Antibody Fv variants against an oyster C-type lectin domain

The target, from a C-type lectin domain-containing protein of Ostreidae: MSLLRTFNDSRTFCSSLSPPAYVIEVQSQAENDWLLELTATLCEAPNKYWLNGYDTDNSGTFTWINGQNQTTYTNWHTGQPDDFYGIGSEKCIVSSTGFEGVWVDIQCTESRPVVCERNV

The starting binder, an antibody Fv: VH: QVQLQQSGPRLVRPSQTLSLTCAISGDSISKRLVAWNWIRQSPSRGLEWLGYTRVGLVQYNDYAVSVKSRITVNPDTSRNQFTLQLNSVTPEDTALYYCARDEDFSYFAYWGQGTLVTVSS VL: QSALTQPASVSGSPGQSITISCTGTSSDVGDYGAVSWYQQHPDKAPKVLLYYVDKRSSGVSSRFSGSKSGNTASLTISGLQAEDQADYHCSSRSEDDKTVFGGGTKLTVL

Computed backbone of the complex, before any changes:
């Protein structure tokens, strides 16, 4: 919903809000639907939004940075995550809102929009 | 069995609007994880993607940059069909037009029969 | 000016293998890798042969295979047959989720 940022700049942006927030973590179909509805109301073209997930062991497996436990919910695009350019080259996750929120792993240094969320 | 059946006029005058319809049978236009596309083909440009509509929880459309200012793709859920409208056509829009369903946002498994549209006075 | 570059034509004799290349940018081919290949006979709609680089569509002969290296995807047809004479198109999904096509390759079976 904001300017395009790298993943790390997006984390900094969300944490700098008052009160502080974090990059969205999509842990259920309901959260996926919320992201799609929210981004659609902004009259923006479909885009790829950062998710708060990271490949913590360079294996192509991810964990949510803010969440306590991994959930079983995933929404990977068929054939994702992949490491086509080599192990560890794609470690960050985006949600493709134009394709029902399917996830793709990309380089963390790309510039993408972000949605920030907060704990209740 | 999914089938895509095209209809629409085959001759359009310059500066007018090209309109085509793609009727869907064997599945719903609201099916998840698919997109409904228009693609055209000419000897000079080969296959050229024009745009899509996707009907799911929320509707999304996207269009090729080259036609974005002139194109609209509309779903009609009540008739299970979608349309192409291309405004302000010129002879360079003469082409064989296809509708196609994009599977898993990756490839086109189902194509209409094609409609050759000529733009000429 | 197609976004993906294919040779304009290739030819081969029955029984030979031929390869058709499809080269794009990292954003069109390399990173997103959703390359698909279509066969088109005269006066017919394109028919998908391969998707996700190397997965064959239902009913497609194992003589058709695919690969990708860097920013180039390849379609290989082994055991070339007369009915393989057709136009072949590559396609990929760009980083912006837009579809790009190659210029097409005419395969002639000698």
């Amino acid at each position: 919903m904001s300017l395009l940022r790298t993943f790390n700049d997006s984390r900094t942006f969300c944490s700098s809000l008052s009160p502080p927030a974090y990059v969205i973590e999509v842990q259920s179909q309901a959260e996926n639907d919320w992201l799609l509805e929210l981004t659609a109301t902004l009259c923006e073209a479909p885009n790829k939004y950062w998710l708060n997930g990271y490949d913590t062991d360079n294996s192509g497996t991810f964990t949510w940075i803010n969440g306590q436990n991994q959930t079983t919910y995933t929404n990977w695009h068929t054939g994702q995550p992949d490491d086509f350019y080599g192990i560890g080259s794609e470690k960050c996750i985006v949600s493709s809102t134009g394709f029902e929120g399917v996830w793709v792993d990309i380089q963390c240094t790309e510039s993408r929009p972000v949605v920030c969320e907060r704990n209740v | 069995q999914v089938q895509l059946q095209q209809s629409g006029p085959r001759l359009v005058r310059p500066s007018q609007t090209l309109s085509l319809t793609c009727a869907i049978s064997g599945d719903s236009i609201s099916k998840r994880l698919v997109a409904w596309n228009w693609i055209r083909q000419s000897p000079s440009r080969g296959l050229e993607w024009l745009g899509y509509t996707r009907v799911g929880l929320v509707q999304y459309n996207d269009y090729a940059v080259s036609v974005k200012s002139r194109i609209t793709v509309n779903p009609d859920t009540s008739r299970n069909q979608f349309t192409l409208q291309l405004n302000s056509v010129t002879p360079e829009d003469t082409a064989l037009y296809y509708c196609a369903r994009d599977e898993d946002f990756s490839y086109f498994a189902y194509w209409g029969q094609g409609t050759l549209v000529t733009v000429s006075s | 000016q197609s976004a993906l570059t294919q040779p304009a034509s290739v030819s081969g004799s029955p029984g030979q293998s031929i390869t058709i290349s499809c080269t794009g940018t990292s954003s069109d081919v390399g990173d997103y890798g959703a390359v698909s290949w279509y066969q088109q006979h005269p006066d017919k709609a394109p028919k998908v042969l391969l998707y996700y680089v190397d997965k064959r569509s239902s009913g497609v002969s194992s003589r058709f295979s695919g690969s990708k290296s860097g920013n180039t995807a390849s379609l290989t047809i082994s055991g070339l047959q007369a009915e393989d004479q057709a136009d072949y198109h590559c396609s990929s999904r760009s980083e912006d989720d837009k579809t790009v096509f190659g210029g097409g390759t005419k395969l002639t079976v000698l």

The site on the target includes a helix bearing Asp33, Leu36, Glu37, Thr39 and Ala40, a loop from Thr97 to Glu100, and strand residues such as Lys48, Val104 and Ile106. Other loops contribute Pro46, His77, Tyr85 and Arg112. Binder residues are always marked heavy or light, and unmarked residues belong to the target. Numbering is sequential along each chain. All structures and binding outcomes here are computed, and none has been measured.

1. Is light D31Y, which replaces a CDR-L1 aspartate that touches and hydrogen-bonds to Tyr85, expected to increase affinity over the starting design? Yes, an increase is expected. Light Tyr31 lies against Lys48 and Ile106 and hydrogen-bonds to Arg112, so the larger ring probably helps by reaching more of the surface. Elsewhere, heavy Arg32 gains a salt bridge to Asp33 and heavy Leu33 loses a backbone hydrogen bond to Glu100. This design becomes the current lead.

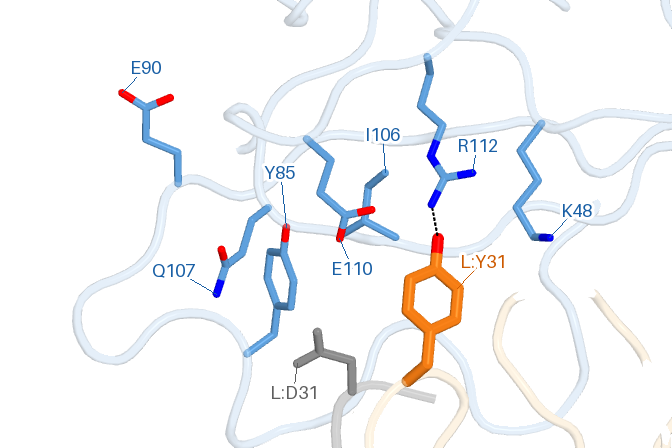
Light D31Y near target Lys48, Tyr85, Ile106 and Arg112, with the old side chain gray, the new one orange and target residues blue. Dashes in these pictures mark polar contacts in a single prediction; the text follows the consensus of the predictions, so the two can differ.

2. Heavy Tyr60 in CDR-H2 rests on Pro46 and Gly98. Would heavy Y60K strengthen the binder's grip? No, the predicted grip weakens. The variant cannot be placed reliably on the target, so its contacts are unknown. A flexible, charged lysine may be a poor substitute for a flat ring on this uncharged patch.

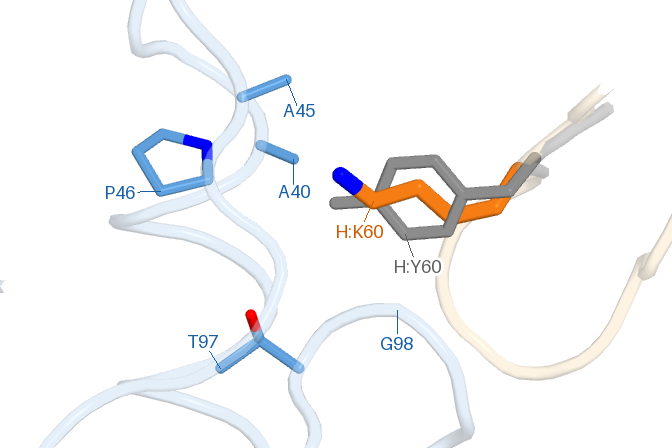
Heavy Y60K with target Ala40, Pro46, Thr97 and Gly98.

3. Heavy Leu57 in CDR-H2 meets the helix at Asp33, Leu36 and Glu37. Is heavy L57N a gain, a loss or neutral for binding? It is a predicted loss. No dependable structure of the complex emerges, but a polar amide plausibly suits Leu36 less well than a hydrocarbon side chain does.

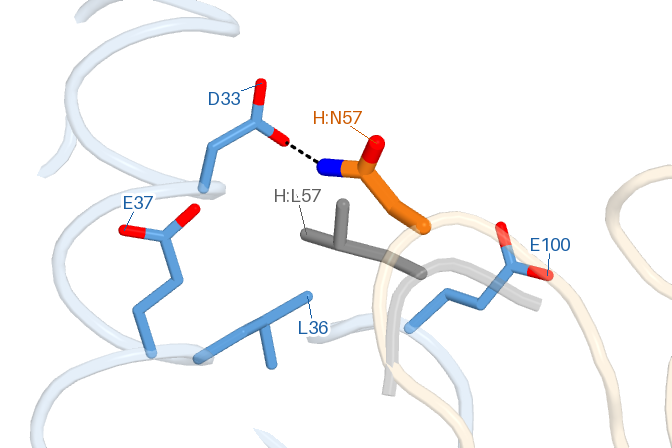
Heavy L57N with target Asp33, Leu36 and Glu37.

4. What happens to binding with heavy Y52I, which replaces a CDR-H2 tyrosine that only grazes Phe99? Binding is predicted to deteriorate. Isoleucine also just brushes Phe99, while heavy Arg32 loses its salt bridge to Asp33 and heavy Leu33 regains its bond to Glu100. The direct contacts do not explain the result.

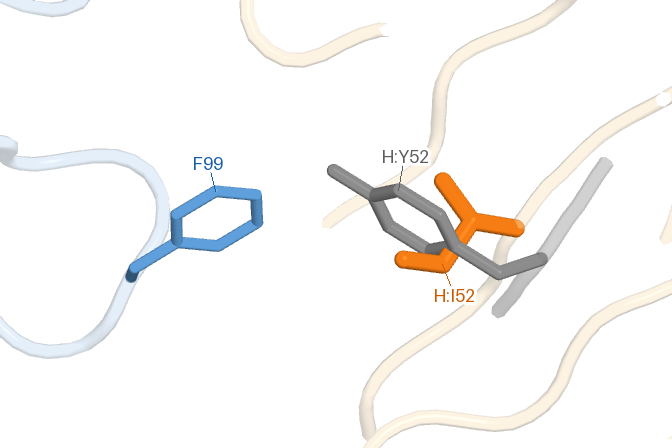
Heavy Y52I beside target Phe99.

5. Light Asp97 in CDR-L3 forms a salt bridge with Lys48 and touches Phe99. Is it true that light D97I changes binding very little? No, modelled binding deteriorates. Isoleucine keeps the Phe99 contact but cannot pair with Lys48, which also loses its hydrogen bond with light Tyr32. Taking these polar partners from the lysine, with little in return, is the likely cost.

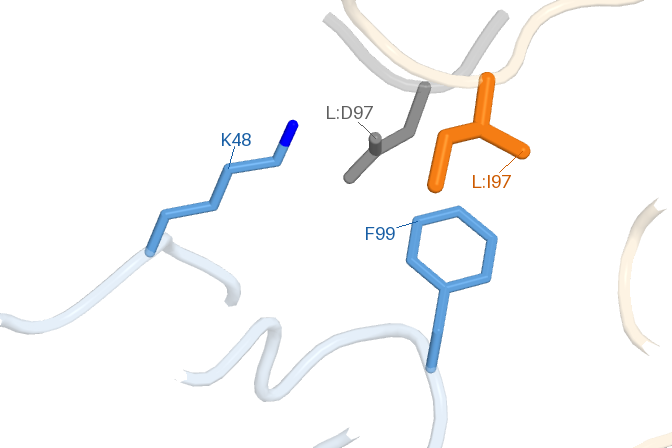
Light D97I with target Lys48 and Phe99.

6. Heavy Arg54 in CDR-H2 hydrogen-bonds to the Gly98 backbone and lies against Glu100 in a salt bridge. Is heavy R54Y expected to raise affinity? No, a large decrease is expected. The variant has no trustworthy bound arrangement. A rigid, bulky ring may fit poorly beside this loop.

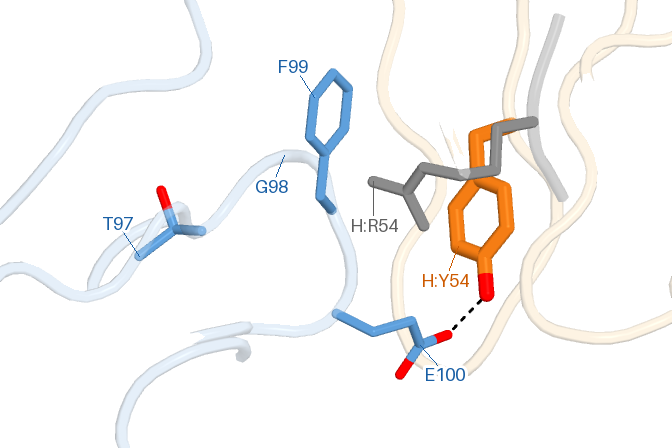
Heavy R54Y at the target loop from Thr97 to Glu100.

7. Heavy Arg32 in CDR-H1 forms salt bridges with Asp33 and Glu100, and heavy Phe105 in CDR-H3 sits against Phe99 and Glu100. Would heavy R32K + heavy F105W tighten the grip? No, it is predicted to loosen. The lysine makes neither salt bridge and hardly reaches Glu100, while the tryptophan contacts His77, Ser96, Phe99 and Val102. Reduced contact with Glu100 may matter, but either substitution could be responsible.

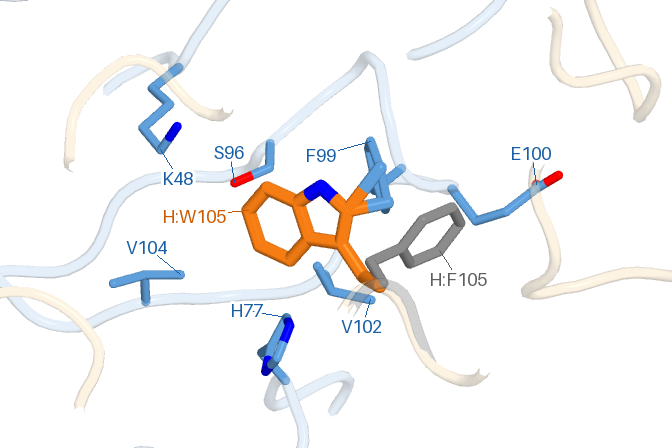
Heavy F105W with target His77, Ser96, Phe99, Glu100 and Val102.

8. Does heavy R54N, replacing the arginine that engages Gly98 and Glu100, count as a gain, a loss or neutral? It is a computed gain. Heavy Asn54 touches and hydrogen-bonds to Glu100. The heavy Leu33 backbone bonds to Glu100 again, heavy Tyr52 takes over the bond to Gly98, and heavy Lys68 pairs with Glu44. The arginine's charge thus seems dispensable, and a small polar residue, unlike tyrosine, may let its neighbours settle against the loop. This design becomes the current lead.

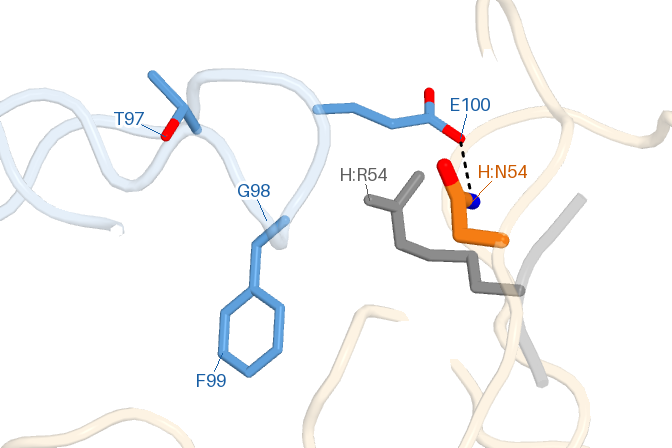
Heavy R54N with target Gly98, Phe99 and Glu100.

9. What becomes of binding when light D97L removes the aspartate that pairs with Lys48 and touches Phe99? Predicted binding stays about level. Leucine lies against Asn47, Lys48, Gly98 and Phe99, a broader contact than isoleucine makes in the earlier background, which may offset the lost salt bridge. The current lead keeps its aspartate.

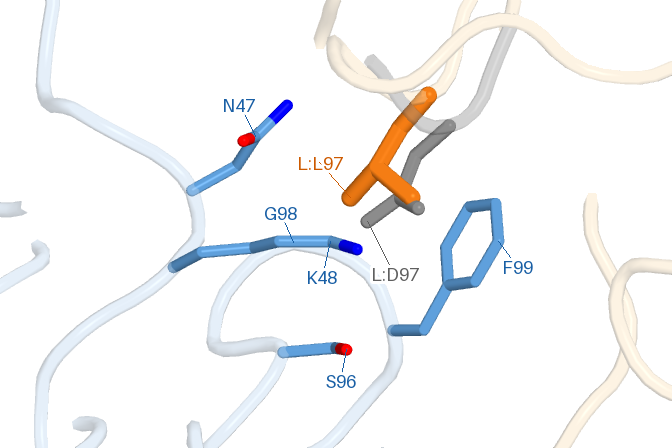
Light D97L with target Asn47, Lys48, Gly98 and Phe99.

10. Heavy Phe105 contacts Phe99 and Glu100, and its backbone hydrogen-bonds to His77. Is it true that heavy F105P makes little difference? No, computed binding worsens. Proline keeps the His77 bond and the Phe99 contact but leaves Glu100, and heavy Tyr52 loses its bond to Gly98. The small ring probably covers too little of the loop.

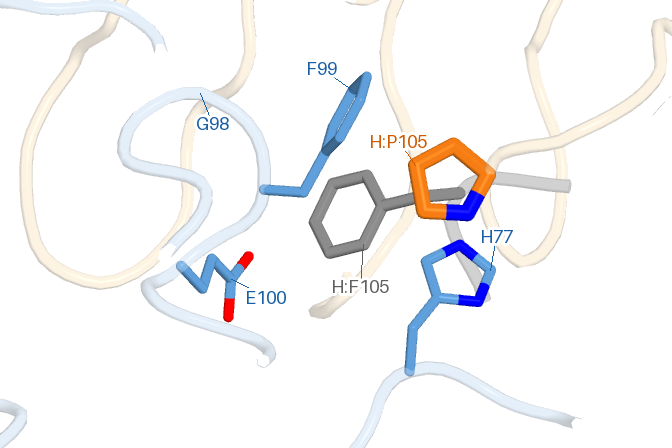
Heavy F105P with target His77, Gly98, Phe99 and Glu100.

11. Light Arg93 in CDR-L3 has no lasting contact with the target. Is light R93L expected to increase affinity? Yes, higher affinity is expected. Leucine settles against Phe99, and heavy Tyr60 gains hydrogen bonds to Thr39 and the backbones of Leu36 and Ala40. A nonpolar neighbour likely suits Phe99 better than a charged one. Although the heavy Lys68 salt bridge and the heavy Phe105 bond to His77 disappear, this design becomes the current lead.

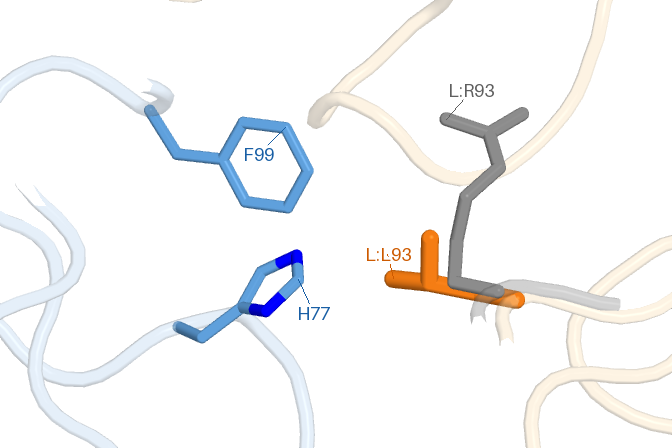
Light R93L with target His77 and Phe99.

12. Would light L93Y, replacing that leucine against Phe99, strengthen the grip? No, the modelled grip weakens. Tyrosine still contacts Phe99, and heavy Phe105 regains its bond to His77, so the contacts leave the decline unexplained. The larger, more polar side chain may fit less comfortably.

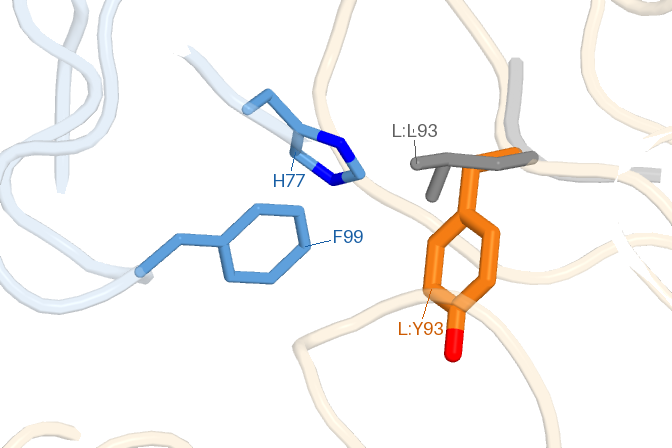
Light L93Y with target His77 and Phe99.

13. Heavy Tyr60 now hydrogen-bonds to the helix and lies against Leu36, Ala40, Pro46, Thr97 and Gly98. Is heavy Y60P a gain, a loss or neutral? It is a large predicted loss, and the variant's placement is uncertain. Proline lacks both the aromatic ring and the hydroxyl, and it may also distort the CDR-H2 backbone.

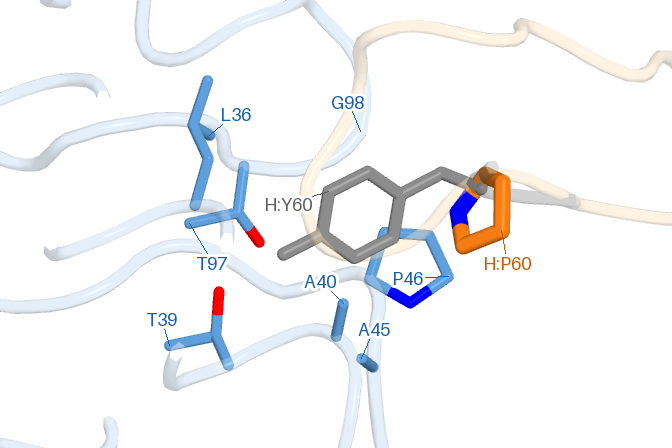
Heavy Y60P laid onto the earlier design's pose, with target Leu36, Thr39, Ala40 and Pro46.

14. What happens to binding with heavy R32H, where the arginine touches Glu100 and forms a salt bridge with it? Binding is predicted to stay roughly level. Histidine keeps the contact and supplies a hydrogen bond, which apparently serves about as well. The current lead retains arginine.

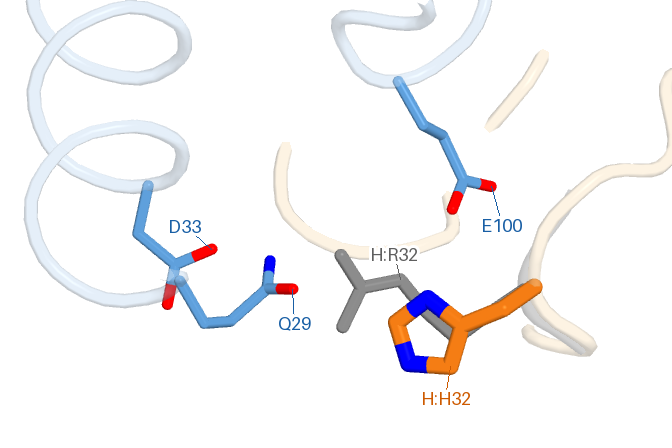
Heavy R32H with target Gln29, Asp33 and Glu100.

15. Heavy Leu57 touches Asp33 and Leu36, while light Tyr32 in CDR-L1 hydrogen-bonds to Lys48 and rests on Val104. Is it true that heavy L57V + light Y32F changes binding very little? No, predicted binding improves. Valine contacts Asp33, Leu36 and Glu37, phenylalanine lies against Lys48 and Val104, and light Tyr31 picks up Tyr85. Slightly smaller nonpolar groups may fit more closely, though neither substitution can be credited alone. Both pass into the current lead.

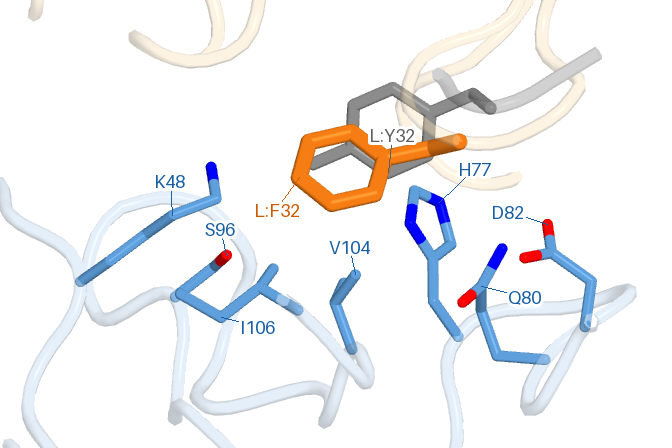
Light Y32F with target Lys48, His77, Val104 and Ile106.

16. Heavy Phe105 covers Phe99 and Glu100, and light Phe32 covers Lys48 and Val104. Is heavy F105W + light F32Y expected to raise affinity? No, a decrease is expected. Tryptophan keeps both loop contacts, while tyrosine hydrogen-bonds to Lys48 and touches His77 and Val104. However, heavy Tyr52 loses Gly98 and Phe99. Tryptophan may crowd the loop, consistent with design 7, but neither design isolates its effect.

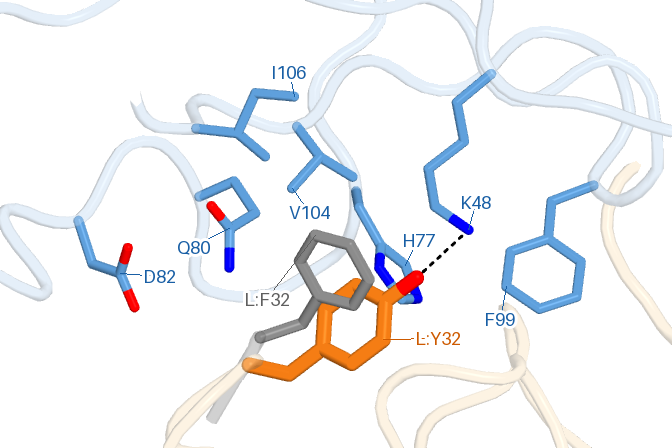
Light F32Y with target Lys48, His77 and Val104.

17. Heavy Val34 in CDR-H1 only skims Glu100, while heavy Phe105 lies against it and Phe99. Would heavy V34K + heavy F105Q strengthen the grip? No, the predicted grip is far weaker. Lysine makes only glancing contact with Phe99 and Glu100, and glutamine keeps just Phe99. Heavy Tyr52 loses Phe99, and heavy Tyr60 loses Leu36. Two polar replacements may disrupt nonpolar packing around the loop, though their shares cannot be separated.

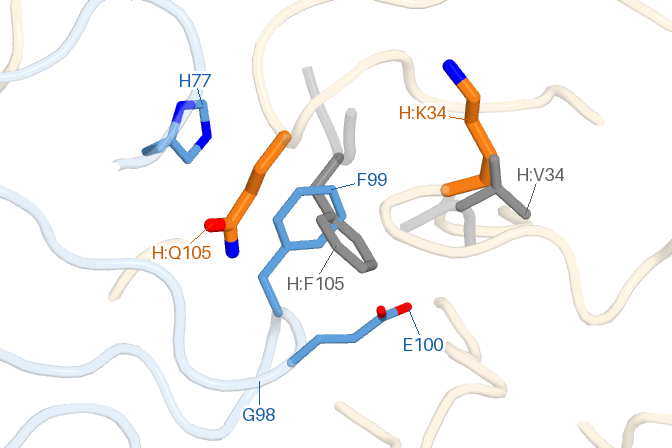
Heavy V34K + heavy F105Q with target His77, Gly98, Phe99 and Glu100.

Which design ranks highest overall? Design 15 does, carrying heavy R54N + heavy L57V + light D31Y + light Y32F + light R93L. Its predicted binding is far better than that of the starting design, and its interface is modelled with confidence.

Its sequence: VH: QVQLQQSGPRLVRPSQTLSLTCAISGDSISKRLVAWNWIRQSPSRGLEWLGYTNVGVVQYNDYAVSVKSRITVNPDTSRNQFTLQLNSVTPEDTALYYCARDEDFSYFAYWGQGTLVTVSS VL: QSALTQPASVSGSPGQSITISCTGTSSDVGYFGAVSWYQQHPDKAPKVLLYYVDKRSSGVSSRFSGSKSGNTASLTISGLQAEDQADYHCSSLSEDDKTVFGGGTKLTVL

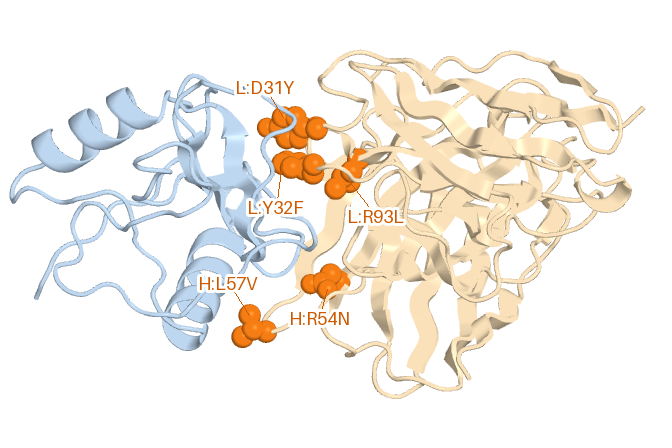
The whole final complex, with the target pale blue, the binder pale orange and side chains that differ from the start as orange spheres.

What does this target want from a binder? The predictions favor surrounding Phe99 with heavy Tyr52, heavy Phe105 and an aliphatic light Leu93. For neighbouring Glu100 they favor hydrogen-bond donors: a compact asparagine at heavy 54 and either arginine or histidine at heavy 32. Heavy Tyr60 links this loop to the helix, where heavy 57 does best with a nonpolar side chain. Around Lys48 they favor tyrosine at light 31 and aspartate or leucine at light 97, with phenylalanine at light 32 supported only together with heavy Val57.

The predictions argue against lysine or proline at heavy 60, tyrosine at heavy 54 or light 93, asparagine at heavy 57, and isoleucine at heavy 52 or light 97. They also favor keeping heavy Phe105, since every design that replaces it, alone or in a pair, ranks lower.